# Nanobody design against DNA damage-inducible protein I from Budviciaceae

Target sequence: MRVEITIDKRNQKQLPSDGLAVVENELQERLSKKYPGTGIRVRFSSATSISVTGGSKDQSAAVNKIVEQMFEESEEWMSN

Starting nanobody (both chains are numbered sequentially): QVQLVESGGGLVQAGGSLRLSCTASGRTSRIFEMAWFRQAPGKEREFLATVYVKNDDTYYMDSVKGRFTISRDKGKNTVYLQMDSLKPEDTAVYYCTAAKNILSIGPYWGQGTQVTVSS

Predicted starting complex, target first:
């Protein structure tokens, strides 16, 4: 299973300088027990997207929900 | 749970100026950014500018940079779009948005305000 997150580049300066790695590490932590071995990529782009491939529809829906929850909770894990 | 109301649209001659306002109400805590989009008839919605609530940083698309200015009233959950040197091509419905996350996913949208620039 693979997860790709693109972050709208307009928000780049609002992230810490290692912000892409911080996002990747947090998602790795949240997926590690249920979905070990999931490939994760985070990059900037002209549009925000979440793409989950290589899983069942139920797995993809669950991972999308985890990603959405993670970003709603960003104050808890995205420190300076 | 966030309501956005735009105002200040109208008819203006080319070369003129207009100031749009947008006020957020409801559960306005933890807003990450407030932004302006527009949609001309028969075209897709276009991002224009944003202001980030935490630090008041701004970001502009090149098409409007230097002509449009986004600003915020820190005490009133209000964002403004000052539009100068208006062109007929700026004719559109202008929308205010608010997002509560750093992805800017699932923003709240206002109903829009019409701006018409006559030649």
């Amino acid at each position: 299973m693979r997860v790709e997150i693109t972050i709208d580049k307009r928000n780049q300066k609002q992230l810490p300088s290692d912000g892409l790695a911080v996002v990747e590490n947090e998602l790795q932590e949240r997926l590690s027990k249920k979905y070990p071995g999931t490939g994760i990529r985070v990059r900037f782009s002209s549009a925000t997207s979440i793409s989950v491939t290589g899983g069942s529809k139920d797995q993809s829906a669950a991972v999308n929900k985890i990603v959405e929850q993670m970003f709603e909770e960003s104050e808890e894990w995205m420190s300076n | 749970q966030v309501q956005l109301v735009e105002s200040g649209g109208g008819l203006v001659q080319a070369g003129g100026s207009l100031r749009l306002s947008c006020t957020a109400s409801g559960r306005t805590s933890r807003i990450f950014e407030m932004a302006w989009f527009r949609q001309a008839p028969g075209k897709e919605r276009e991002f224009l500018a944003t202001v980030y609530v935490k630090n008041d940083d701004t970001y502009y698309m090149d098409s409007v940079k230097g002509r449009f200015t986004i600003s915020r009233d820190k005490g009133k959950n209000t964002v403004y779009l000052q539009m100068d040197s208006l062109k007929p091509e700026d004719t559109a419905v202008y929308y205010c948005t608010a997002a509560k996350n750093i992805l800017s996913i699932g923003p709240y949208w206002g109903q829009g305000t019409q701006v018409t620039v006559s030649s």

The structures and binding effects described here may be plausible, but all are computed, not measured.

## 1. Y52H + I102P + L103D

The takeaway for Y52H + I102P + L103D is that predicted binding deteriorates sharply from the parent, the best design so far. In CDR2, Y52 hydrogen-bonds to target R10's backbone and to N11. In CDR3, I102 and L103 cover a hydrophobic patch around target F71. The variant has no reliable pose, plausibly because proline lacks a backbone NH and aspartate brings charge into that patch.

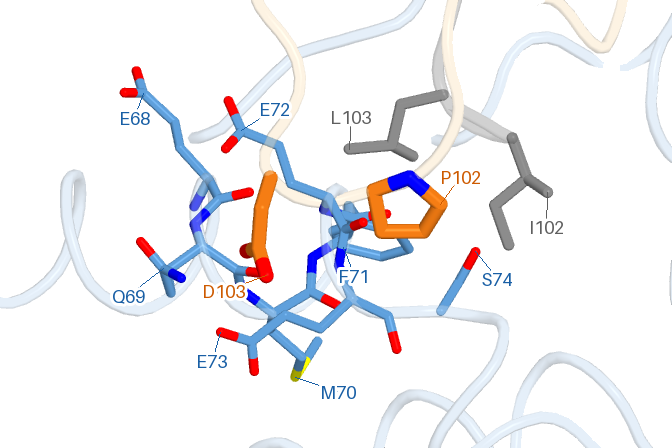
I102P + L103D laid onto the parent's pose near target E68, F71 and E72, with old side chains gray, new ones orange and target residues blue. Each close-up shows one of several predicted models, with close polar atoms joined by dashes; the text counts only contacts that most of the models share.

## 2. L103V

The predicted change in binding for L103V is an increase. Like leucine, valine at this CDR3 position packs against target I7, T48 and F71 and keeps a backbone hydrogen bond to T48. The unchanged contacts do not explain the gain, though a shorter, β-branched side chain may fit more easily. This variant becomes the parent.

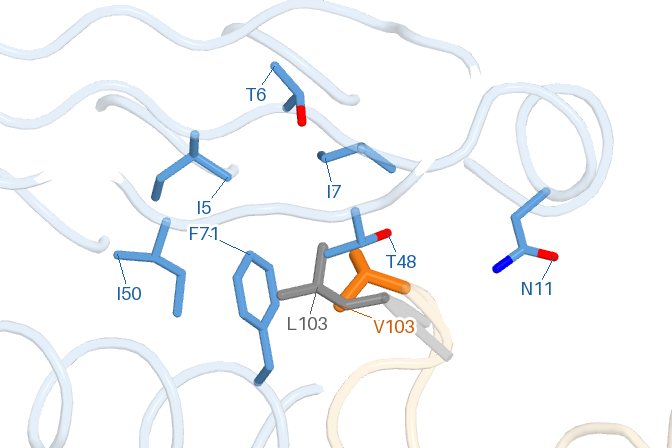
L103V with target I7, T48, I50 and F71.

## 3. Y52L + N55Y + I105P

The Y52L + N55Y + I105P variant looks like a much worse binder than the parent in the prediction. The side chains of Y52 and N55, which hydrogen-bond to target N11 and Q14 respectively, are replaced, as is I105, which rests on target T48 and I50. No dependable pose emerges. Losing the ring at 52 or constraining CDR3 with proline could each contribute.

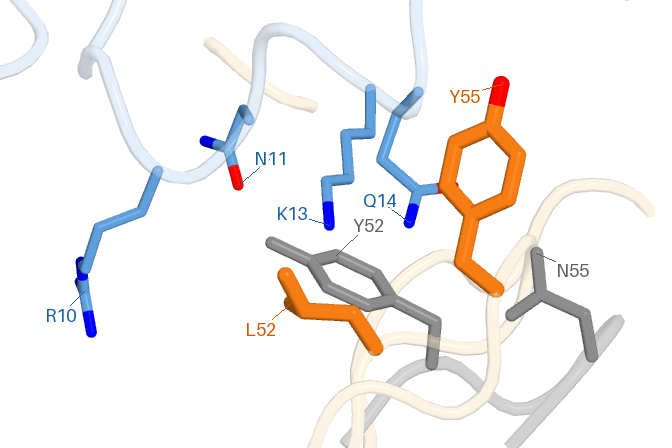
Y52L + N55Y with target R10, N11, K13 and Q14.

## 4. T50I + K54D + S104M

Relative to the parent, T50I + K54D + S104M makes the predicted interaction much weaker. In CDR2, T50 only grazes target R10 and K54 has no stable contact, while S104 in CDR3 hydrogen-bonds to target N11. The variant's placement is uncertain. Methionine's extra bulk and missing hydroxyl are a possible cause.

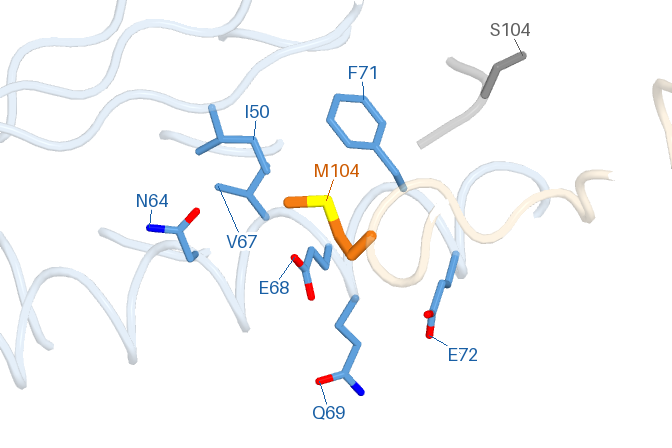
S104M laid onto the parent's pose near target I50, V67, E68 and F71.

## 5. F32D + Y52F + S104A

With F32D + Y52F + S104A, modelled binding deteriorates greatly. F32 in CDR1 loses the ring that lies against target N11 and Q14, while Y52 and S104 lose hydroxyls that can bond to N11. No convincing pose remains, perhaps because so much support around N11 goes at once.

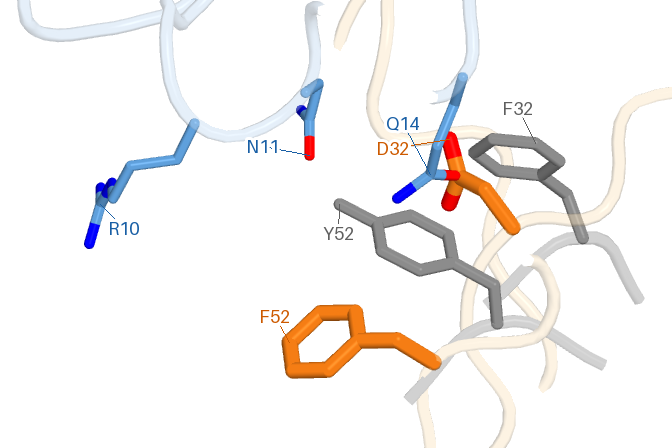
Y52F + F32D with target R10, N11 and Q14.

## 6. F32H + N101Y + I102L

For F32H + N101Y + I102L, the computed effect on binding is a large decrease. In the parent, F32 contacts target N11 and Q14, N101 lies against target F71, and I102 reaches target L15 and M78. The variant cannot be placed with confidence. A more polar ring, added bulk and altered branching are all possible causes.

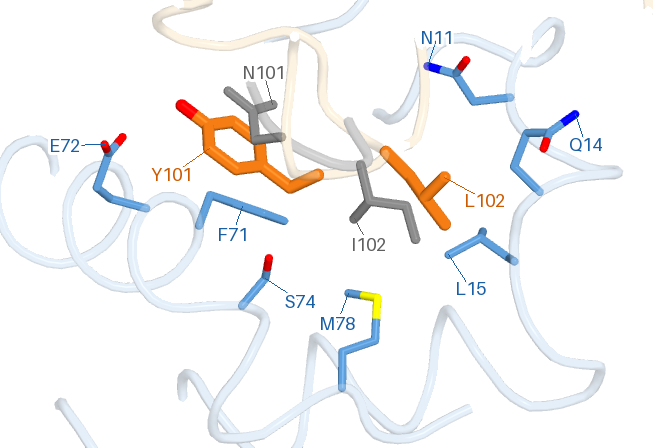
I102L + N101Y with target N11, L15, F71 and M78.

## 7. E33W + D57Y + Y59W

The E33W + D57Y + Y59W variant is expected to bind far worse than the parent. E33 in CDR1 forms a salt bridge with target R10, Y59 in CDR2 packs against that same arginine, and D57 brushes target Q14. The variant has no trustworthy pose. Two tryptophans probably crowd R10 while depriving it of its charge partner.

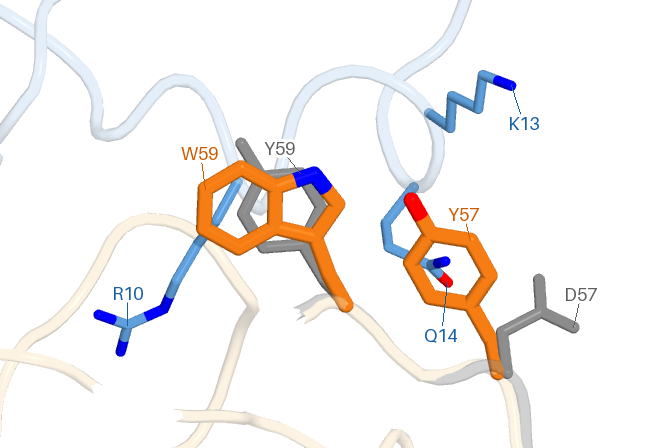
Y59W + D57Y laid onto the parent's pose near target R10, K13 and Q14.

## 8. A35Y + Y52L + K54Y

Compared with the parent, A35Y + Y52L + K54Y greatly weakens the modelled interaction and leaves the pose unresolved. Neither A35 nor K54 touches the target consistently, so the clearest loss is again Y52's ring beside target N11 and Q14. Tyrosine at the normally small position 35 might also disturb the nanobody itself.

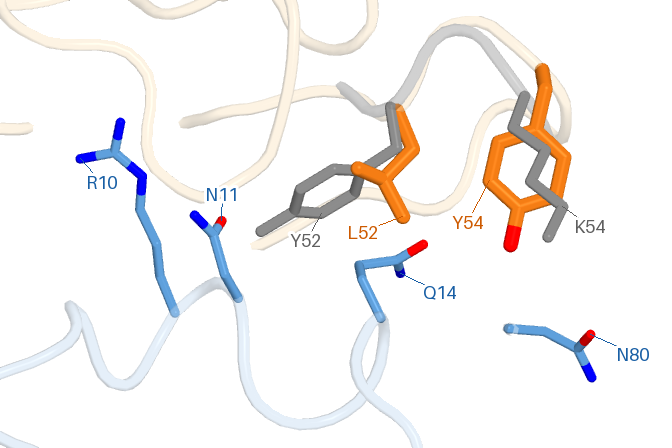
Y52L + K54Y laid onto the parent's pose near target R10, N11, Q14 and N80.

## 9. T50Q + Y59L + S104T

The upshot of T50Q + Y59L + S104T is that predicted binding falls steeply. T50 and Y59 border target R10, and S104 bonds to target N11. No reliable pose is found. Threonine keeps a hydroxyl, so its added methyl, the longer glutamine or the loss of a flat ring against the arginine may be responsible.

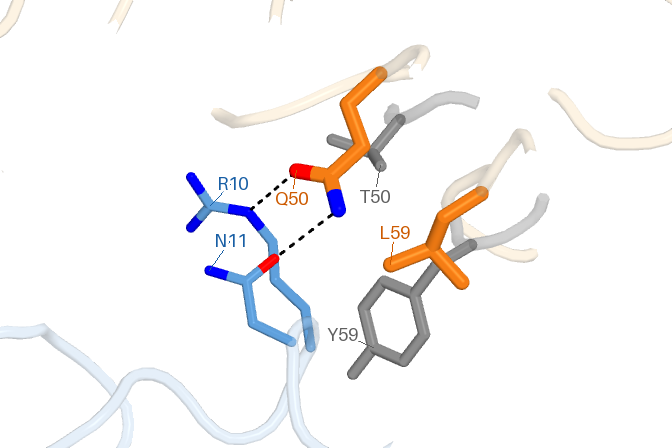
T50Q + Y59L with target R10 and N11.

## 10. Y59N + I102L + S104G

The expected change in binding for Y59N + I102L + S104G is a large drop. These mutations remove the ring against target R10, reshape the side chain against target L15 and M78, and delete a hydroxyl that bonds to target N11. The variant's pose is uncertain, and the individual effects cannot be separated.

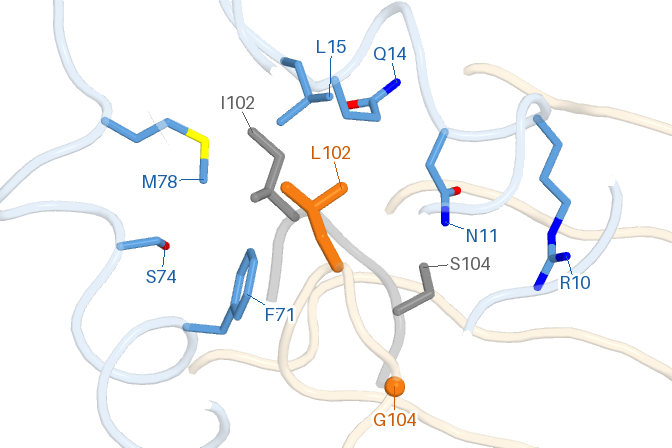
I102L + S104G with target R10, N11, L15, F71 and M78.

## 11. I105Y

The I105Y variant looks like a worse binder than the parent in the model. I105 packs against target T48 and I50, whereas tyrosine yields no dependable pose. As the only mutation, it suggests that this part of CDR3 accommodates a compact aliphatic group better than a large ring with a polar tip.

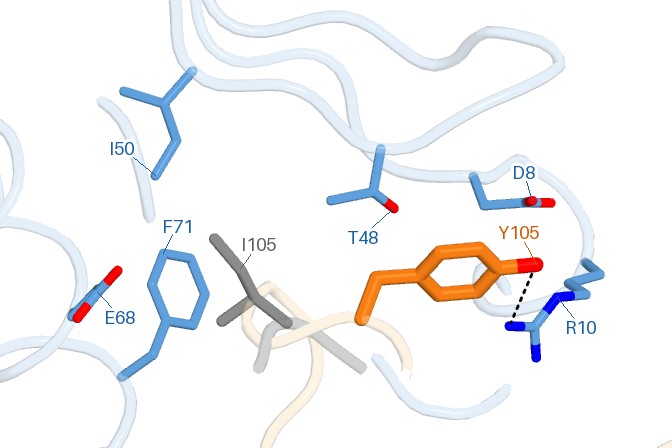
I105Y with target T48, I50, E68 and F71.

## 12. F32Y + Y52F + D57E

Relative to the parent, F32Y + Y52F + D57E makes the predicted interaction stronger. Y32 gains a hydrogen bond to target N11 and still packs against Q14. F52 gives up tyrosine's hydrogen bonds but lies against target R10, N11 and Q14, while E57 only skims target K13 and Q14. Elsewhere, V103 gains contact with target E68, and I105 leaves target I50.

The hydroxyl serving N11 effectively moves from position 52 to 32, with both rings retained. That may explain why Y52F is tolerated here, unlike in step 5, although no mutation is isolated. All three carry forward.

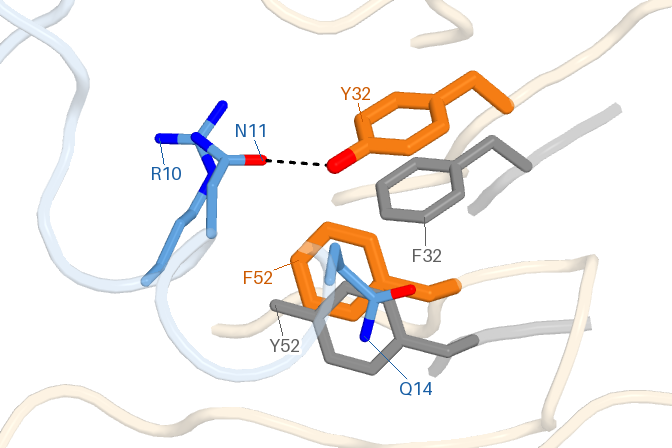
Y52F + F32Y with target R10, N11 and Q14.

## 13. N55D + K100R + I105Q

With N55D + K100R + I105Q, computed binding deteriorates markedly, and no convincing pose remains. In the parent, N55 just reaches target Q14, K100 has no stable contact, and I105 grazes target E68. Such marginal contacts do not explain the loss, though a polar residue at 105 might unsettle CDR3.

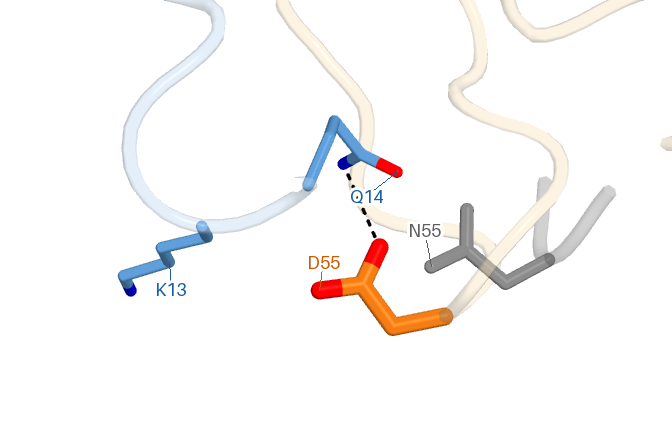
N55D with target K13 and Q14.

## 14. N55Y + E57Q + I105H

For N55Y + E57Q + I105H, the prediction is a large decrease in binding. Y55 brushes target N80 in place of Q14, Q57 packs against target K13, and H105 grazes target E68 as isoleucine does. The unmutated I102 loses contact with target L15. That lost hydrophobic packing, or the removal of a negative charge near K13, could contribute.

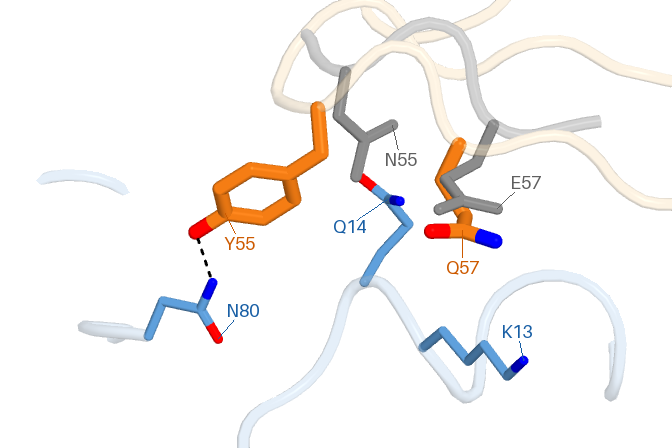
E57Q + N55Y with target K13, Q14 and N80.

## 15. Y32E + E33Q + Y59W

The Y32E + E33Q + Y59W variant is modelled as a far worse binder than the parent, with an uncertain pose. It removes the tyrosine that bonds to target N11, neutralizes the salt-bridge partner of target R10 and enlarges the ring beside R10. As in step 7, disrupting this arginine's surroundings is a likely cost.

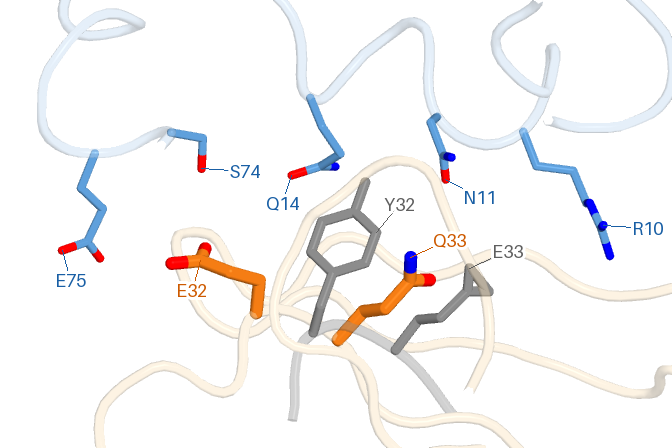
Y32E + E33Q with target R10, N11 and Q14.

## 16. Y59L + N101R + I105M

Against the parent, Y59L + N101R + I105M makes the expected interaction much weaker. Y59's ring against target R10 is lost, a long cation replaces N101 beside target F71, and flexible methionine replaces I105 near target E68. The variant cannot be placed reliably, and any of these changes could be the cause.

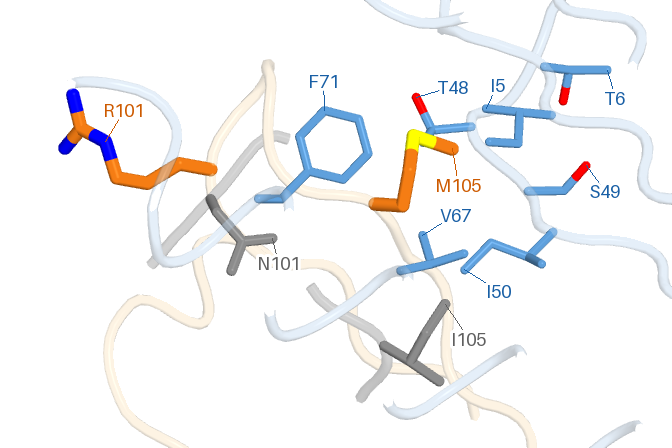
N101R + I105M with target T48, I50, V67 and F71.

## 17. N55D + K100R + P107G

The takeaway for N55D + K100R + P107G is that predicted binding improves. D55 turns a marginal contact with target Q14 into a hydrogen bond. R100 forms a salt bridge with target E72, which lysine does not, and N101 gains a hydrogen bond to E72. Position 107 stays off the interface.

Step 13 shares N55D + K100R, so the pair does not guarantee a gain. Keeping I105, freeing CDR3 with glycine, or both may let the new contacts form. This variant becomes the parent.

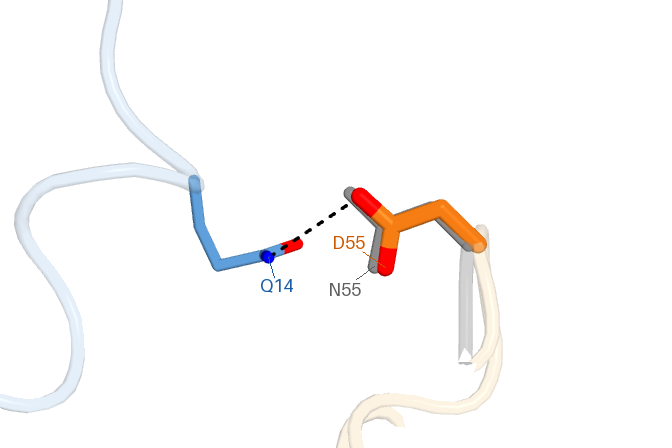
N55D with target Q14.

## 18. F52Y + Y59R + R100S

The modelled change in binding for F52Y + Y59R + R100S is a steep decrease, with no dependable pose. Serine cannot keep R100's salt bridge to target E72, and arginine replaces Y59's ring with a like charge beside target R10. These seem likelier causes than F52Y, since earlier parents accommodate tyrosine there.

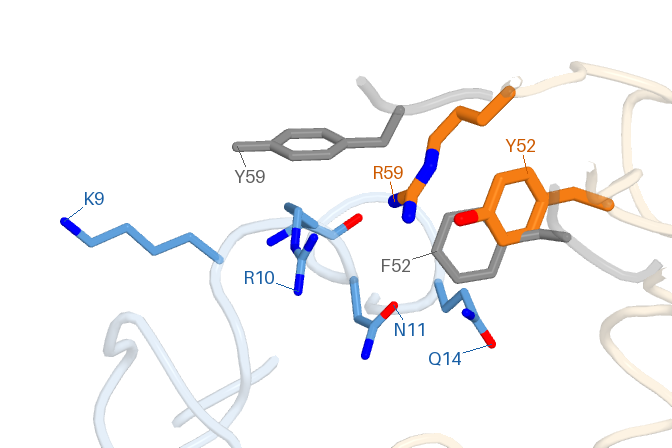
F52Y + Y59R with target K9, R10, N11 and Q14.

## 19. I102A

The I102A variant is predicted to be a much worse binder than the parent. I102 packs against target I7, N11, L15 and F71. Alanine keeps only F71 among these, and a new backbone hydrogen bond to target T48 apparently does not compensate. This lone mutation suggests that the pocket needs hydrophobic bulk.

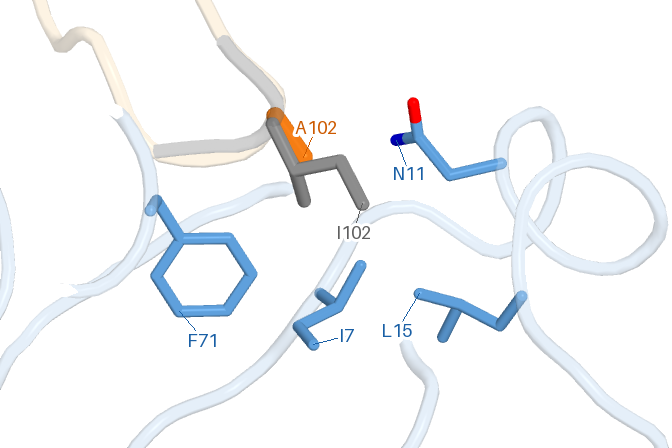
I102A with target I7, N11, L15 and F71.

## Final design and what the target favors

The best design comes from step 17 and carries F32Y + Y52F + N55D + D57E + K100R + L103V + P107G. It is predicted to bind far better than the start, with moderate confidence in the interface.

Final sequence: QVQLVESGGGLVQAGGSLRLSCTASGRTSRIYEMAWFRQAPGKEREFLATVFVKDDETYYMDSVKGRFTISRDKGKNTVYLQMDSLKPEDTAVYYCTAARNIVSIGGYWGQGTQVTVSS

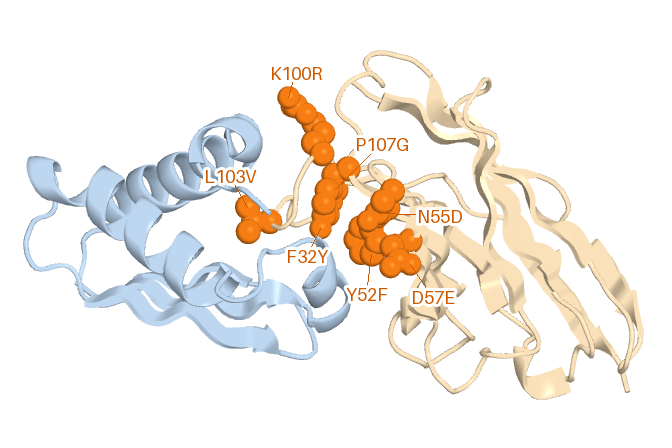
The final complex, with the target pale blue, the binder pale orange and side chains that differ from the start as orange spheres.

At the target's hydrophobic patch around F71, the predictions favor branched aliphatic residues in CDR3: isoleucine at 102, reaching target I7 and L15, and valine at 103, against target T48. Single mutations support both choices, along with isoleucine over tyrosine at 105.

The evidence elsewhere comes from contacts and combined mutations. Target R10 is served by an acid at binder position 33 and packing from F47, T50, F52 and Y59. Target N11 and Q14 suit rings at 32 and 52, with hydrogen bonds from Y32 and D55. The target's acidic helix face pairs with binder arginines, R100 with E72 and R30 with E75, while the binder's N101 also bonds to E72.

The predictions disfavor alanine at 102 and tyrosine at 105. Removing the rings at 32 or 52, or replacing E33, Y59 or S104, is also best avoided, though those losses always involve other mutations too.